# Antibody variants against TIM14

The target was mitochondrial import inner membrane translocase subunit TIM14: MMMKPSSGSGKWIQGGFQAKMDRKEAAQILGLRESSVTRNRIKEAHRRMMIANHPDRGGSPYLASKINEAKDLLDRNTSR

The starting Fv, numbered sequentially along each chain, was: VH: QVQLVESGGGLVKPGGSLRLSCVSSGFTSSAALMSWVRQAPGGGLEWVANILPNGAFPYYVDSVKGRFTSSRDNTKNSLFLQLNSLRAEDTGIYYCTRVISSRLNWGQGTLVTVSS VL: DVVLTQSPLSLPVILGQPASISCRSSQSLLYSGRFDYLNWFQQRPGQSPRRLIYKHSDRASGVPERFSGSGSGTDFTLEISRVEAEDVGIYYCMQNLEAQETFGQGTKVEIK

The predicted pose of the binder on its target:
């Protein structure tokens, strides 16, 4: 079941990530509900993802960059 | 002692479906990146799917997109792979794996045979 | 897709002697000028694979020192300094630079 990006023209990139990440995808990557995103929850989720997939410890640096991108996007759009 | 036990493999005709399960113990499932990897009869290995911690974002190799769906239930330490529209080239041993930090573990595998 | 090509595909070895396996990548596996994201796996007969090496040269926990990885960019080598009977099996290289991981075809190691 391939998920089409809500904001794009339907272009898919490696692993099913959208060419331009949106807030919905960023929340999905961090395992957060869009309605319950807070700075503390972003920080906690990001830490869990990096422990599971840290590039210095054998994880994928591409996946790590997507996890970091998701954190940065949600941080910019979250005041609390 | 980490354990991963796959089940649900079997013989199925092309176009059929199977549901694979992987039950884990000895670690906190929600903290791990989980994956499915398959091994063809000739020995070739192919990464099939990754499931991020919390089960929130599965992603797949191109050859199975739209046909396979992976999910997990962290309260039951279970990972699932729904195999739909199966083809002969999907035949193989399906392993689940887990990664936390540098620790990578594999289950024993479950055999899927797609044959008419 | 990143294609990994192993050489040789079949490697008869002599107990106590060194052995090596090559892996060539269709594109550089170097990330940020620092590390190559090439892994080596061992699959003994009747067993699931296990990781020997990650980040091209880091040994995974519990892996004997006789296993070492080297190389950079597109060319990588797994070396066994002194082959033991338990080293029989199939060895795979694998890249995880990208989210879509890919494996080499495997090298079957067996005692002469």
């Amino acid at each position: 079941m391939m998920m089409k990006p809500s904001s794009g023209s339907g272009k898919w990139i490696q692993g099913g990530f959208q060419a331009k990440m949106d807030r919905k995808e960023a929340a999905q990557i961090l395992g957060l509900r869009e309605s319950s995103v807070t700075r503390n929850r972003i920080k906690e989720a990001h830490r869990r993802m990096m422990i599971a997939n840290h590039p210095d410890r054998g994880g994928s640096p591409y996946l790590a960059s997507k996890i970091n991108e998701a954190k940065d996007l949600l941080d910019r759009n979250t005041s609390r | 002692q980490v354990q991963l036990v796959e089940s649900g493999g079997g013989l199925v005709k092309p176009g059929g479906s199977l549901r694979l399960s992987c039950v884990s113990s000895g670690f906190t499932s929600s903290a791990a990146l989980m994956s499915w990897v398959r091994q063809a009869p000739g020995g070739g290995l192919e990464w099939v799917a990754n499931i991020l911690p919390n089960g929130a974002f599965p992603y797949y190799v191109d050859s199975v997109k739209g046909r396979f769906t992976s999910s997990r239930d962290n309260t039951k330490n279970s990972l699932f792979l729904q195999l739909n529209s199966l083809r002969a080239e999907d035949t193989g041993i399906y392993y689940c794996t887990r990664v936390i930090s540098s620790r990578l573990n594999w289950g024993q595998g479950t055999l899927v045979t797609v044959s008419s | 897709d990143v294609v990994l090509t192993q050489s040789p595909l079949s490697l008869p070895v002599i107990l106590g002697q060194p052995a090596s396996i090559s892996c060539r990548s269709s594109q550089s596996l170097l990330y940020s000028g620092r590390f190559d994201y090439l892994n080596w796996f061992q699959q003994r007969p009747g067993q699931s694979p296990r990781r020997l090496i990650y980040k091209h040269s880091d040994r995974a926990s519990g892996v004997p020192e006789r296993f070492s990885g080297s190389g950079s960019g597109t060319d990588f080598t797994l070396e066994i300094s002194r082959v033991e009977a338990e080293d029989v099996g199939i060895y795979y290289c694998m890249q995880n630079l990208e989210a879509q991981e890919t494996f080499g075809q495997g090298t079957k190691v067996e005692i002469k």

Nothing was measured experimentally; all structures and binding effects are computational predictions.

## VH S101→N and VL N96→Y/E98→D

VH S101 shared a backbone hydrogen bond with target I51, VL N96 bonded to target G58, G59 and S60, and VL E98 grazed S60 and Y62. Predicted binding was essentially unchanged, so the starting design remained the current lead. In a shifted pose those bonds disappeared, while VL Y96 packed on target G59 and P61. New contacts, including some with target I29 and Y62, may have compensated.

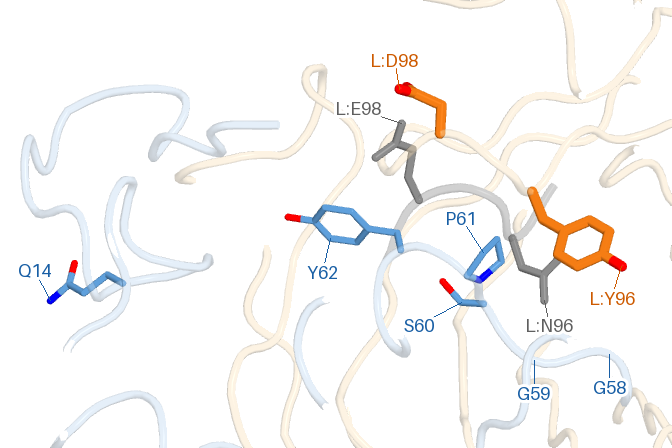
VL N96→Y/E98→D near target G58 to Y62, with old side chains gray, new ones orange and target residues blue. Throughout, dashed lines are the polar contacts of just the one model drawn; only those that persist from model to model count as bonds in the text.

## VH P53→A and VL Y54→F/E98→L

VH P53 lay against target M49 and A52, VL Y54 against R57 and G58, and VL E98 at the interface's edge. The variant was predicted to be neutral and was not kept. The pose shifted, VH A53 made little contact, and VL L98 reached target Q14. VL F54 preserved its packing, suggesting that the hydroxyl mattered little.

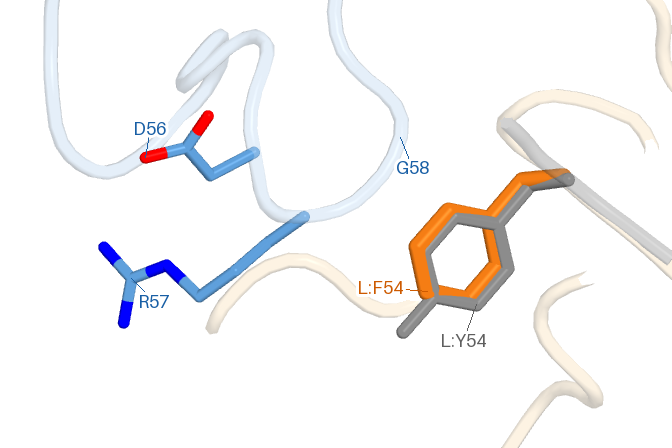
VL Y54→F beside target D56, R57 and G58.

## VH A31→F/I100→Y/S102→T

In CDR-H1, VH A31 only brushed target A52. In CDR-H3, VH I100 brushed target I51 and A52, and VH S102 rested on R57. Predicted affinity was higher, making this the current lead. VH F31 packed on target R48 and M49, VH Y100 on I51 and A52, and VH T102 still on R57. The aromatic rings probably covered helix surface that the smaller residues could hardly reach, though no replacement was tested alone.

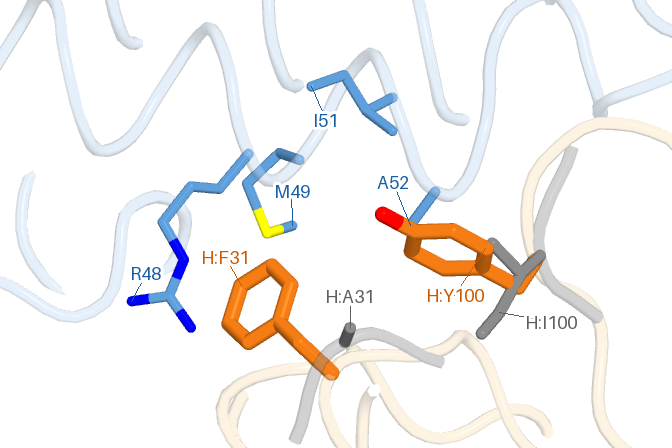
VH A31→F/I100→Y against target R48, M49, I51 and A52, with the old binder laid onto the new pose.

## VH Y100→N/S101→E and VL Y31→S/R34→P

VH Y100 and S101 engaged target I51, A52 and R57, while VL Y31 packed on target P61 and VL R34 formed a salt bridge with D56. The combination was predicted to be harmful and was dropped. VH E101 hardly touched target R57, despite their opposite charges, and the other new residues had no stable contact. Losing both aromatic packing and the salt bridge was the likely cost.

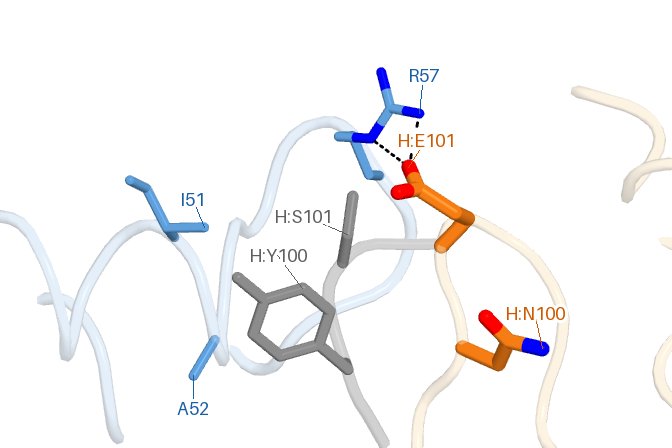
VH Y100→N/S101→E near target I51, A52 and R57.

## VH P53→G/N54→P/F57→V

In CDR-H2, VH P53 touched target M49, VH N54 bonded to the backbone of I29, and VH F57 covered F17, E25, Q28 and I29. Predicted binding was improved, and the variant became the current lead. VH P54 rested on target G31, VH V57 kept F17, Q28 and I29, and VH G55 gained a hydrogen bond to Q28. VH F31 also bonded through its backbone to target N53. Glycine, proline and a smaller side chain may together have seated the loop better.

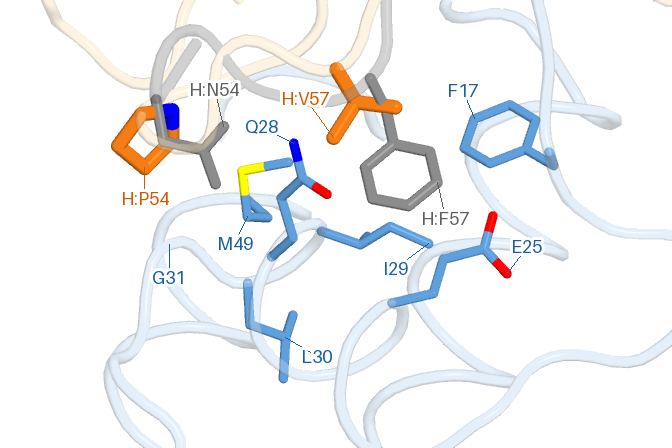
VH N54→P/F57→V near target F17, Q28, I29 and G31.

## VH F31→L/L52→F and VL F35→L/L97→V

VH F31 engaged target R48, M49 and N53, and VH L52 packed on F17 and M49. VL F35 skimmed target D56, and VL L97 sat on P61. This variant was expected to be a weaker binder and was set aside. VH F52 reached further, to target N53, L63 and I67, but VH L31 lacked the bond to N53 and VL V97 loosened from P61. These losses apparently outweighed the added packing.

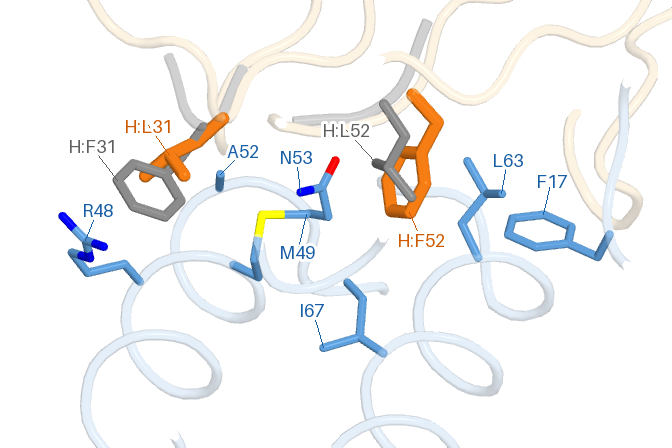
VH F31→L/L52→F among target F17, R48, M49, N53, L63 and I67.

## VH V57→Y/Y100→I and VL N96→T/L97→Y

VH V57 contacted target F17, Q28 and I29, and VH Y100 covered I51 and A52. VL N96 bonded to target G58 and S60, beside VL L97 on P61. Predicted affinity was far lower, and the current lead stood. Although VH Y57 bonded to target E25, VH I100 lost contact, VL T96 lost G58, and VL Y97 only grazed P61. Backbone bonds to target Q28 and A52 also vanished, so the damage was probably cumulative.

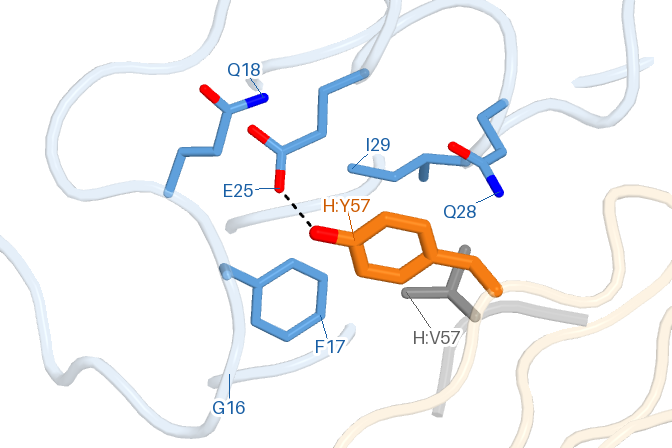
VH V57→Y near target F17, E25, Q28 and I29.

## VH L33→F and VL Y31→R/L97→R/A99→S

VH L33 touched target L63, VL Y31 and L97 both lay on P61, and VL A99 met Y62. The replacements were predicted to be deleterious and were not retained. VH F33 spread across target M49, A52, N53, L63 and I67, but the pose shifted and bonds to N53 and Q28 were lost. The ring may have displaced its neighbours, while VL R97 offered little to the nonpolar target P61.

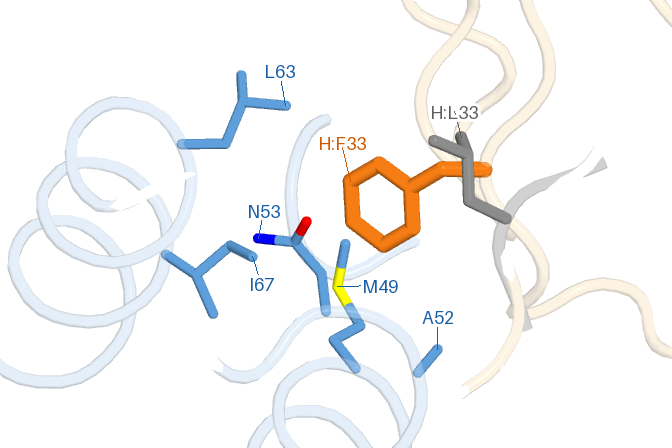
VH L33→F near target M49, A52, N53, L63 and I67.

## VH F31→M/L52→D and VL F35→L/L97→F

VH F31 and L52 flanked target M49, while VL F35 lay near D56 and VL L97 on P61. Predicted binding was sharply reduced, and the variant was discarded. No reliable pose emerged, so its contacts could not be read. Placing the charged VH D52 where leucine had met target F17 and M49 is a plausible but unproven cause.

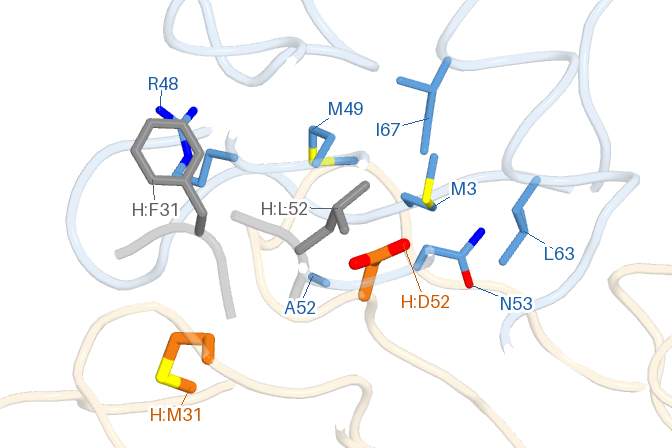
VH F31→M/L52→D with target R48, M49 and L63, in an uncertain pose.

## VH F31→R/Y100→I and VL L97→F

VH F31 and Y100 covered the target helix around R48 to A52, and VL L97 contacted P61. The current lead stayed, as this variant's predicted affinity was lower. VH R31 kept its packing but brought positive charge close to target R48, while VH I100 and VL F97 made only glancing contact. Repulsion and thinner packing could both have contributed.

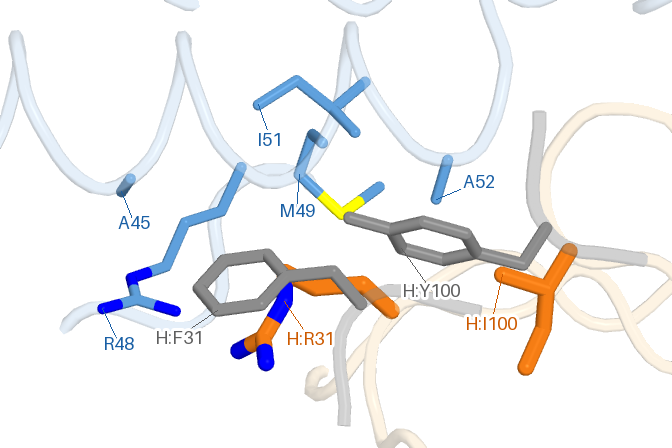
VH F31→R/Y100→I beside target R48, M49, I51 and A52.

## VH S101→G and VL L97→M/A99→L/E101→F

VH S101 shared a backbone bond with target A52. In CDR-L3, VL L97 touched target P61, VL A99 touched Y62, and VL E101 had no consistent partner. The set was predicted to be beneficial and became the current lead. VH G101 and VL M97 preserved the existing contacts, VL L99 extended to target G15 and F17, and VL F101 packed on S60. The likely gain was extra buried surface with little given up.

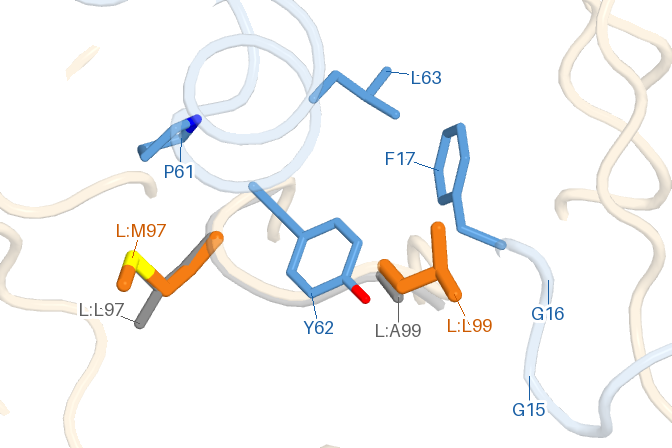
VL L97→M/A99→L near target G15, F17, P61 and Y62.

## VH F31→L/Y59→K/Y100→H

VH F31 and Y100 held the target helix, and VH Y59 lay over target G15 and G16. Predicted binding was reduced, so the variant was dropped. VH L31 lost the bond to target N53, VH H100 lost I51, and VH K59 scarcely met G16. VH V57 also disengaged as VH P58 moved onto target F17. Exposed glycine backbone probably suited a flat ring better than a flexible, charged chain.

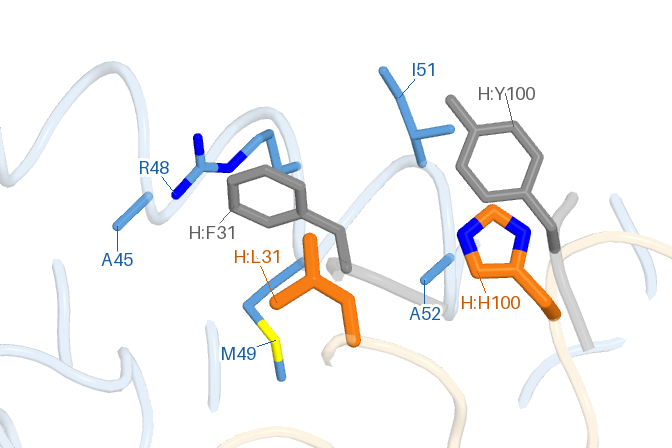
VH F31→L/Y100→H near target R48, M49, I51 and A52.

## VH G55→A/V57→F/G101→L and VL Y31→F

VH G55 and G101 made backbone bonds to target Q28 and A52, respectively. VH V57 packed on target F17, Q28 and I29, and VL Y31 on P55 and P61. A weaker binder was expected, leaving the current lead in place. Both former glycines traded their bonds for packing, VH F57 left target Q28 and I29, and VL R34 lost its salt bridge. Added bulk may have prevented close backbone approach.

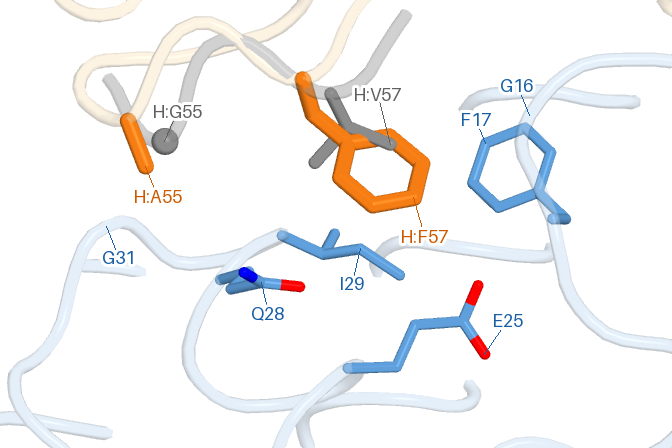
VH G55→A/V57→F near target F17, E25, Q28 and I29.

## VH F31→L/Y59→D/G101→S and VL Y37→F

VH F31 engaged target R48, M49 and N53, VH Y59 covered G15 and G16, and VH G101 bonded to A52. VL Y37 bonded to the backbone of target P55. Together the replacements were predicted to be harmful, and none was kept. VH S101 added a bond to target R57, but VH L31 held only R48, and VH D59 and V57 largely disengaged. VL F37 kept its packing but lacked the hydroxyl needed to bond to target P55, probably adding to the loss.

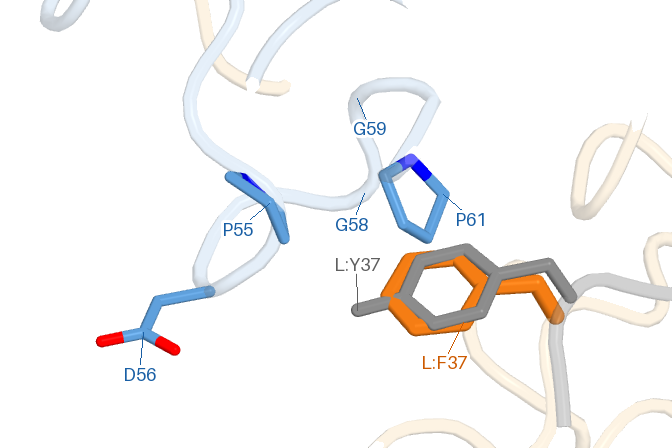
VL Y37→F beside target P55, G58 and P61.

## VL Y37→S/L99→I/F101→L

VL Y37 contacted target P55, G58 and P61, VL L99 spanned G15, F17 and Y62, and VL F101 met S60. Predicted affinity was lower, and the current lead was retained. VL S37 kept only target P61, VL I99 lost G15, and VL L101 had no lasting contact. The smaller or differently branched side chains apparently lacked the reach.

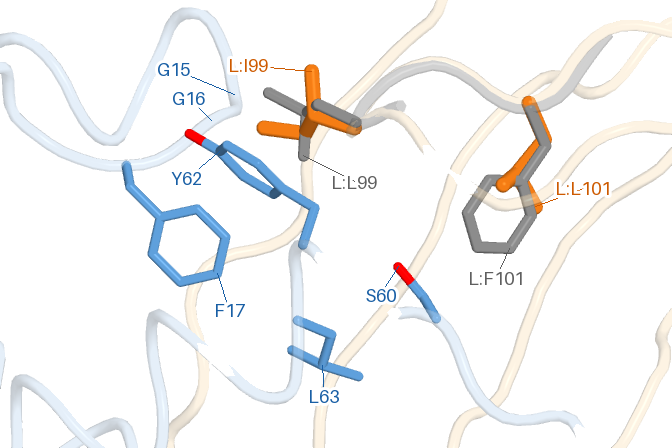
VL L99→I/F101→L near target G15, F17, S60 and Y62.

## The overall best design

The best design carried VH A31→F/P53→G/N54→P/F57→V/I100→Y/S101→G/S102→T and VL L97→M/A99→L/E101→F. Its interface was modelled with confidence, and it was expected to be a much stronger binder than the start.

Its sequence was: VH: QVQLVESGGGLVKPGGSLRLSCVSSGFTSSFALMSWVRQAPGGGLEWVANILGPGAVPYYVDSVKGRFTSSRDNTKNSLFLQLNSLRAEDTGIYYCTRVYGTRLNWGQGTLVTVSS VL: DVVLTQSPLSLPVILGQPASISCRSSQSLLYSGRFDYLNWFQQRPGQSPRRLIYKHSDRASGVPERFSGSGSGTDFTLEISRVEAEDVGIYYCMQNMELQFTFGQGTKVEIK

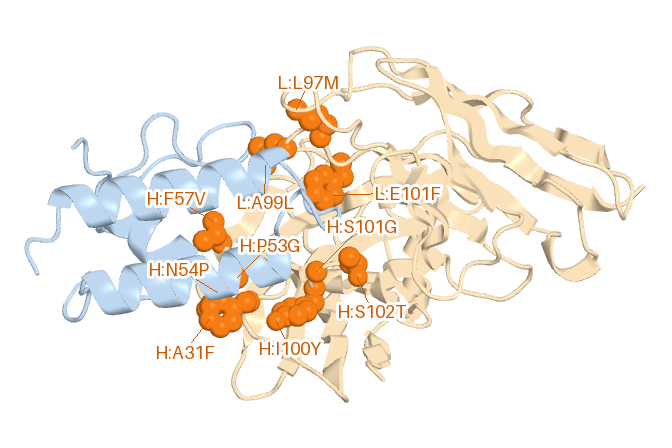
The final complex, with the target pale blue, the binder pale orange and side chains differing from the start as orange spheres.

## What TIM14 wants from a binder

Because replacements came in groups, preferences at single positions remain inferences. The predictions favored aromatic rings at VH 31 and 100 against the target helix bearing R48, M49, I51 and A52, and tyrosine at VH 59 over target G15 and G16. Around target F17, I29, M49 and L63, they favored moderate aliphatic residues, namely VH L33, L52 and V57. Small residues at VH 55 and 101 suited backbone bonding to target Q28 and A52.

The target stretch from P55 to Y62 was best met by polar partners amid close packing. VL Y37, K55 and N96 bonded to its backbone, VL R34 paired with target D56, and VL Y31, M97, L99 and F101 covered the surface around them.

The predictions argued against positive charge beside target R48, charged residues at VH 52 or 59, aromatics at VL 97, and bulk that added contacts while costing backbone hydrogen bonds.